Mutating a minibinder against the copper chaperone PCu(A)C

The starting design was a 76-residue minibinder that laid its strands, its second helix and nearby loops against the copper chaperone PCu(A)C from Longimonas sp. All structures and binding outcomes described here were predicted by computer rather than measured.

Target sequence: MLAYTRFLGAAVLCTALVLGGCGAEAPDDASSPAEDNASSDPLTVSDAWVRPVAEGGVTALYATVHRREATPDTLLRIEAPFSDRTEIHETVERDDGTMGMDELEQGLLLPASSETRLQPGGLHGMLYDANRTLSIGDTVEVTLHFAEGASQTVQASVRNTPPPHQAP

Starting design: NKRKLIMIKYVKFKSREELLEYLKKVEPKVDPKELEVFRELVEEVENAPDEPYAAEVYYFDNGTLDVYGPFPPLNQ

This is the structural model for those sequences.
């Protein structure tokens, strides 16, 4: 059993040559209407990504949170099916000049009419005790819960580096 | 039993080579289950431009560590 041959799974996509005449069956159709982000939700999350992690490991969620309302909000909690314990952290400079991270136990303030970036070396979600391995190229679902705005469930790509910036 | 995270640090490196030297130095402390992920990071850094970088380093109670990056350093 050759462990490094796992990436040959991409060849499965090429077998779509099967069955011919199925032009209408390729519609991953209305089963995912939530992909339409033109909803009236005044708070959105874009550019979500997490780092690769082995089962049992710790990873982080990064993203951009857009608060379009004229009032502030608070990101209270992150939920992920692959992690039972999450925290919100910020980078803090210590007295000895090193950088450390502290938990924001009361949540992350989202100023009115603003973008708040969760990024390496800054703010981020900590996702502990992964219950499975996440590999580069995977996509995982995470949900962000807010004090005022509706919860946002987004797809986060598994990457070592930030994804390309995308417009809402 | 699962290892417990005890500390997270954000570390800056003045060059790609400084980060590579660090990664080679710390590889023996990487949890065996994370070695494949760690080696993907090393490969990415080996192919990266020669410029400053940052990494996040997680320290665990069993003496292992995990390294994540490479990241552009924040302005400071």
């Amino acid at each position: 059993m050759l462990a490094y041959t796992r990436f040959l799974g991409a060849a499965v996509l090429c077998t779509a040559l099967v069955l011919g005449g199925c032009g209408a069956e390729a519609p991953d159709d209305a089963s995912s209407p939530a992909e339409d982000n033109a909803s009236s939700d005044p708070l959105t999350v874009s550019d979500a990504w997490v780092r690769p992690v082995a089962e049992g490991g710790v990873t982080a969620l990064y993203a951009t949170v857009h608060r379009r309302e004229a009032t502030p909000d608070t990101l209270l909690r992150i939920e992920a099916p692959f992690s039972d314990r999450t925290e919100i952290h910020e980078t803090v400079e210590r007295d000895d000049g090193t950088m450390g991270m502290d938990e924001l136990e009361q949540g992350l303030l989202l100023p009115a009419s603003s973008e708040t970036r969760l990024q390496p070396g800054g703010l981020h979600g900590m996702l502990y005790d992964a219950n499975r391995t996440l590999s580069i190229g995977d996509t995982v679902e995470v949900t962000l819960h807010f004090a005022e705005g509706a919860s946002q469930t987004v797809q986060a790509s598994v990457r070592n580096t930030p994804p390309p910036h995308q417009a809402p | 039993n699962k290892r417990k995270l005890i500390m997270i640090k954000y570390v800056k490196f003045k060059s790609r080579e400084e980060l590579l030297e660090y990664l080679k130095k710390v590889e023996p402390k990487v949890d065996p289950k994370e070695l494949e992920v760690f080696r993907e990071l090393v490969e990415e850094v080996e192919n990266a431009p020669d410029e400053p970088y940052a990494a996040e380093v997680y320290y665990f109670d069993n003496g292992t560590l995990d390294v994540y990056g490479p990241f552009p350093p924040l302005n400071q």

At the center, binder E56 formed a salt bridge with target R51 and hydrogen bonds with target Y62 and the G121 backbone, while binder Y58 and Y68 both met target R51 and V58. Binder I8 and Y10, on the first strand, rested on target M101 and M99 respectively. Along the second helix, binder E34, V37 and E44 reached target A54, P52 and N160. From the loops, binder L5, F71 and L74 lay against target Y128, P120 and Q119.

1. K4R, in the binder's opening loop, left predicted binding essentially unchanged. Neither lysine nor arginine made lasting contact with the target, so exchanging one positive side chain for another had little to act on. The starting sequence remained the working design.

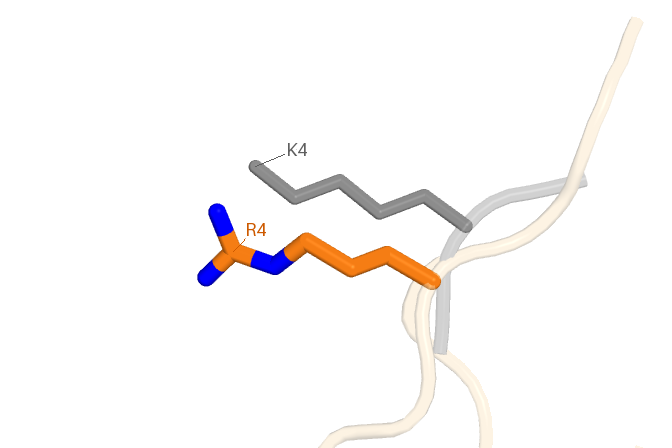
Binder mutation K4R, with the old side chain in gray and the new in orange; target residues, blue in the close-ups, are too distant to appear here. In every panel, a dashed line is a polar contact in that particular model; the text follows the consensus of the predictions, so the two can differ.

2. P70L, in the loop after the binder's third strand, was computed to be favorable and was kept. Proline had only grazed target N160 and T161, whereas leucine settled against T161. Binder L41 also gained contact with target N160, and binder P72 with target P162. Leucine's longer reach and freer backbone may have fitted this edge more closely.

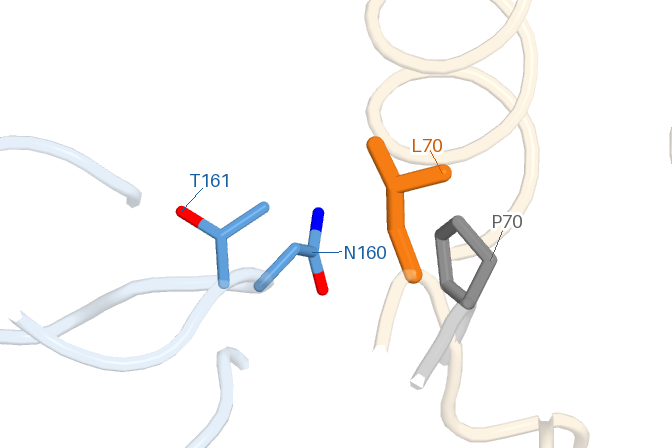
Binder mutation P70L beside target N160 and T161.

3. With E34Q, on the second helix, predicted binding was improved, and the mutation joined the working design. Glutamine lay against target A54 and hydrogen-bonded to its backbone just as glutamate had, so the contacts did not explain the gain. One possibility was the removal of a negative charge near target E55.

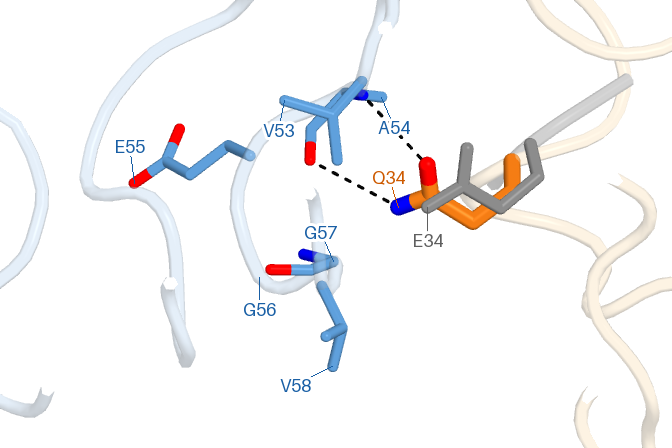
Binder mutation E34Q against the target stretch from V53 to V58.

4. Q34E on the second helix, D66N on the third strand and L70A in the following loop together made the modelled interaction much weaker, and were discarded. Binder residue 34 lost its hydrogen bond to target A54, and alanine only brushed target T161. Binder F71 and P72 lost their contacts with target W49 and P162, while binder residue 66 stayed at the margin of target V58. Undoing both earlier gains was a plausible cause, although the individual effects could not be separated.

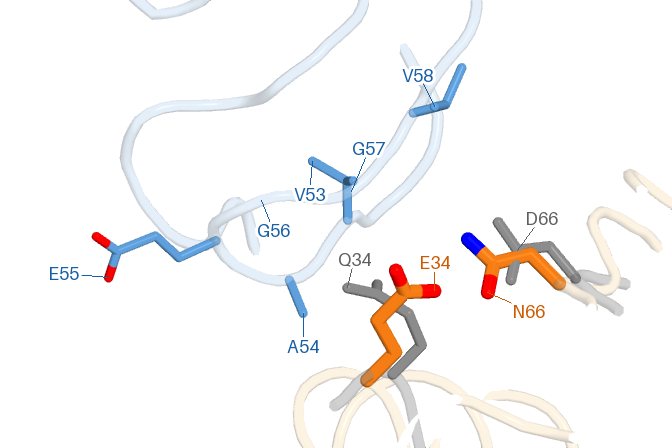
Binder mutations Q34E and D66N, with target V53 through V58.

5. Q34L was predicted to diminish binding sharply, so glutamine stayed. Leucine still touched target A54, but its hydrocarbon side chain could not hydrogen-bond to the backbone, and binder V37 lost contact with target V53 and A54. Taken with step 3, this suggested that the helix position suited a side chain both neutral and polar: leucine lacked the polarity, and glutamate carried a charge.

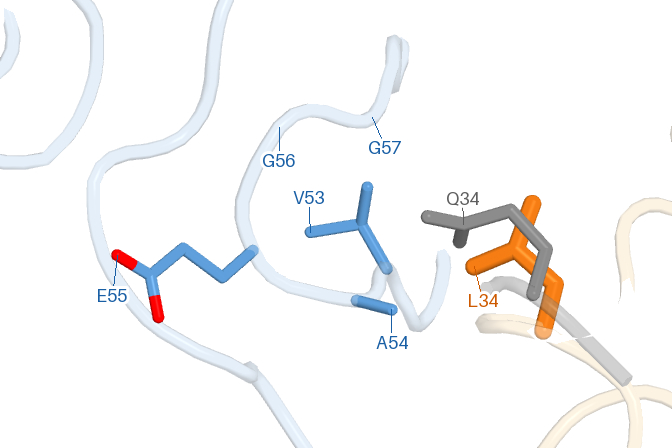
Binder mutation Q34L facing the target loop from V53 to G57.

6. K33Q, at the neighboring helix position, was computed to be about neutral and was not adopted. Lysine had skimmed target A54, and glutamine skimmed A54 and E55, probably too lightly to matter. Binder L74 also lost contact with target G121, without evident cost.

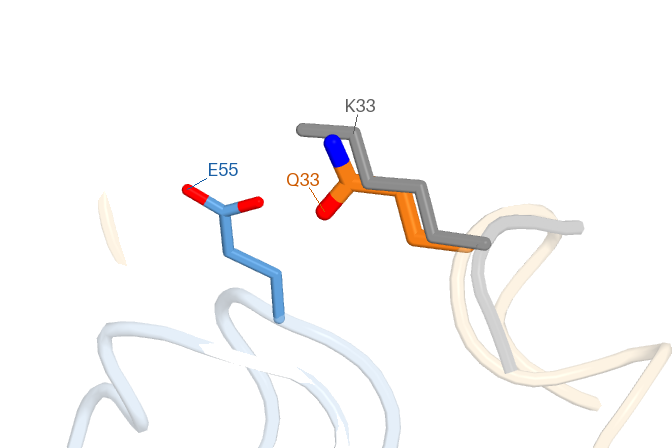
Binder mutation K33Q near target E55.

7. The modelled interaction got stronger with I8M, on the first strand, and methionine was carried forward. Both side chains rested on target M101, and a backbone hydrogen bond that I8 made to target M99 in the working design disappeared. The contacts therefore gave no clear reason for the gain. Unbranched, flexible methionine may have conformed better to this methionine-rich patch.

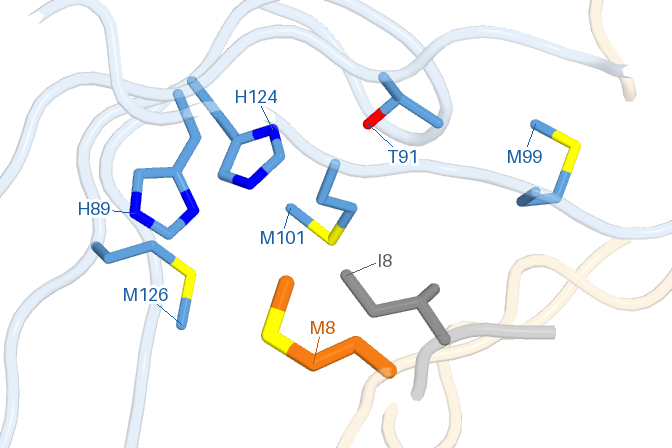
Binder mutation I8M among target H89, T91, M99, M101, H124 and M126.

8. E17Q, on the first helix, made no appreciable difference to predicted binding and was left out. Neither residue had a stable contact with the target. The same chemical change had helped in step 3, presumably because it lay at the interface there.

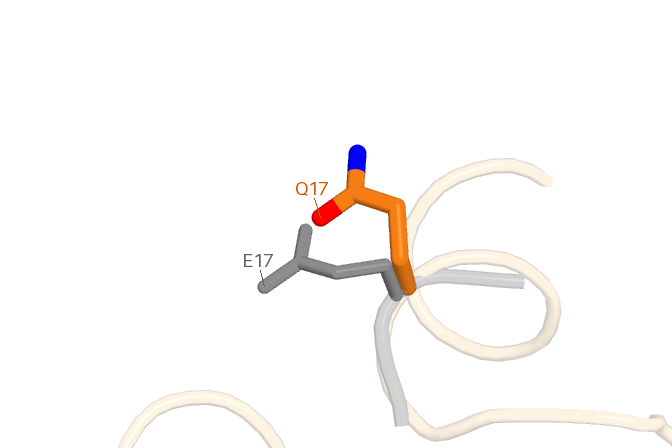
Binder mutation E17Q, with no target residue near enough to draw.

9. K12Y on the first strand, with L70P and F71D in the binder's last loop, was computed to be unfavorable, and none was kept. Aspartate formed a salt bridge with target R51 and stayed against P120, but lacked phenylalanine's contact with W49. Proline loosened the contact with target T161, and tyrosine just reached target G97 and M99 from a previously uninvolved position. Binder E44 replaced L41 in packing against target N160, and binder E56 left target P120. The new charge pair apparently did not offset the other changes.

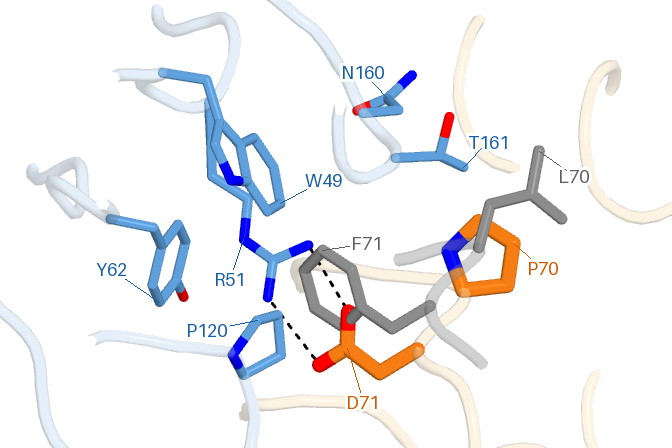
Binder mutations F71D and L70P, with target W49, R51, Y62, P120, N160 and T161.

10. Predicted binding was reduced by Y68I, on the third strand, so tyrosine was retained. Isoleucine lay against target R51 and V58 but could not reproduce tyrosine's hydrogen bond to the V58 backbone. Binder E56 also lost its salt bridge with target R51 and its contact with P120, and binder F71 left target W49. A short, branched, nonpolar side chain seemed to support this polar network poorly.

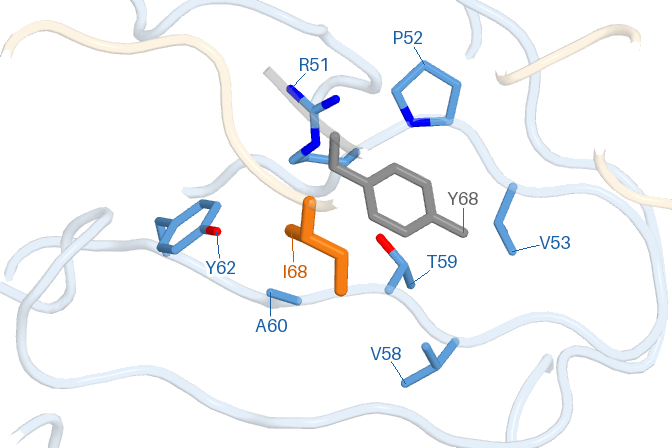
Binder mutation Y68I amid target residues including R51, P52, V58 and Y62.

11. The loop mutations L5Y, F71L and L74P were together predicted to diminish binding and were dropped. Tyrosine reached target M101, whereas binder L5 had only brushed target M126 and Y128. However, binder L71 kept target P120 while losing W49, and P74 gave up leucine's contacts with target Q119 and G121. Those losses may have outweighed the new contact, though no single mutation could be blamed.

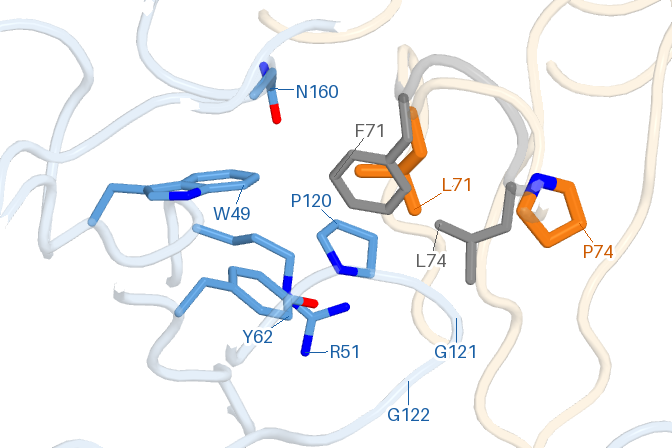
Binder mutations F71L and L74P near target residues including W49, R51, P120 and G121.

12. Y68K on the third strand, with L70P and F71D in the following loop, was predicted to boost binding, and all three entered the working design. Like tyrosine, lysine lay along target R51 and hydrogen-bonded to the V58 backbone. Aspartate again traded target W49 for a salt bridge with R51, and this time proline stayed against target T161. Binder E44 again replaced L41 in packing on target N160. This variant differed from that of step 9 only in carrying Y68K instead of K12Y, so the loop mutations had to be judged in context. Binder K68 may have balanced the new negative charge, or K12Y may have been costly before.

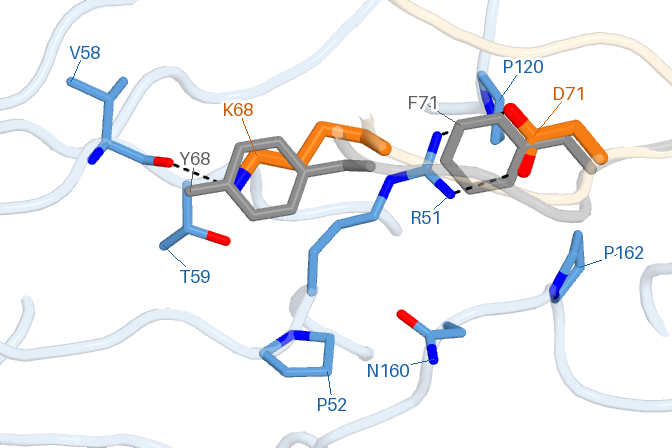
Binder mutations F71D and Y68K, with target residues including R51, V58, P120 and N160.

13. After Y58F, on the second strand, the modelled interaction was about as strong as before, and tyrosine stayed. Phenylalanine kept the contact with target M126 but not V58. The hydroxyl group therefore appeared dispensable in this design.

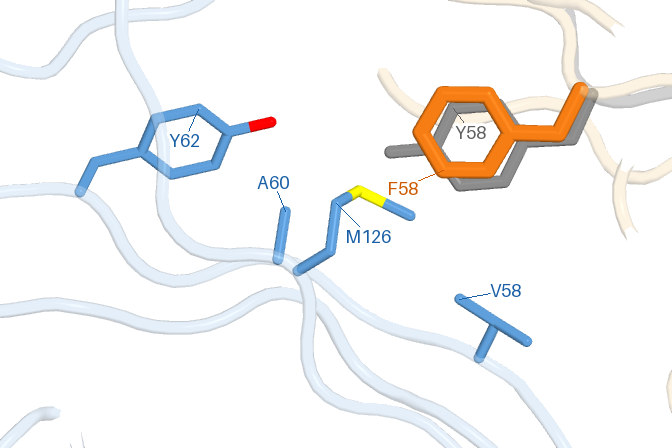
Binder mutation Y58F beside target V58, A60, Y62 and M126.

14. E44R, on the second helix, weakened the modelled interaction and was rejected. Glutamate had both touched target N160 and hydrogen-bonded to it, while arginine merely touched it. Arginine cannot stand in for glutamate as a hydrogen-bond acceptor, which probably contributed, although size and charge changed too.

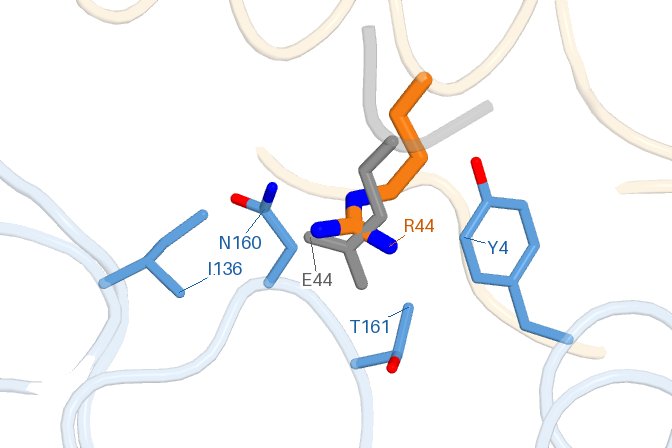
Binder mutation E44R with target Y4, I136, N160 and T161.

15. For K9M, on the first strand, predicted binding was effectively unchanged, and lysine was kept. Methionine leaned on target T98, whereas lysine had scarcely reached M99. Added contact at this edge brought no clear benefit.

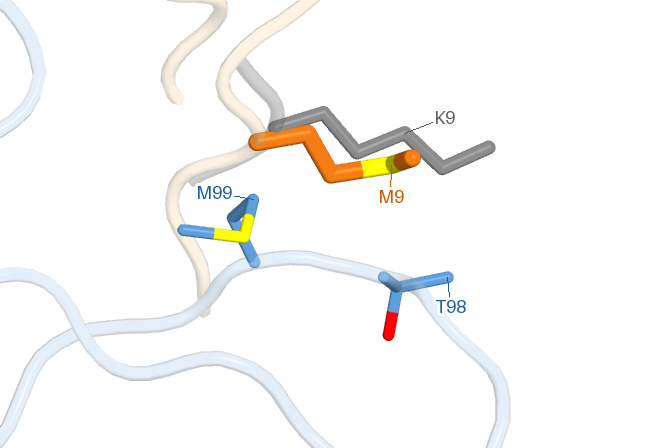
Binder mutation K9M next to target T98 and M99.

The best design overall came from step 12, and its predicted binding was far better than that of the start, with a confidently modelled interface. It carried I8M, E34Q, Y68K and F71D, with binder position 70 back at proline.

Final design: NKRKLIMMKYVKFKSREELLEYLKKVEPKVDPKQLEVFRELVEEVENAPDEPYAAEVYYFDNGTLDVKGPDPPLNQ

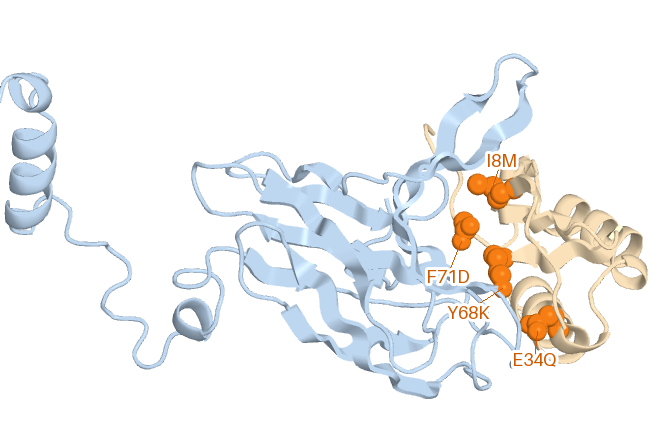
The whole final complex, with the target in pale blue, the binder in pale orange and side chains that differ from the start as orange spheres.

Overall, the predictions favored a binder organized around target R51. Acidic residues at binder positions 56 and 71 paired with that arginine, while position 68 needed a side chain able to lie along it and donate a hydrogen bond to the target V58 backbone. Binder K68 and D71 were favored as a set with P70 and were never tested singly.

Around this center, the predictions favored neutral, polar glutamine at binder position 34 for the target A54 backbone, glutamate at 44 for target N160, and methionine at 8 for target M101. Either tyrosine or phenylalanine served at 58 against target M126. Binder Y10, V37, F60 and P72 supplied further packing but, like E56, were never varied. The predictions disfavored leucine or glutamate at binder position 34, isoleucine at 68, arginine at 44, and the combination that pulled the binder's last loop away from target W49, Q119 and G121.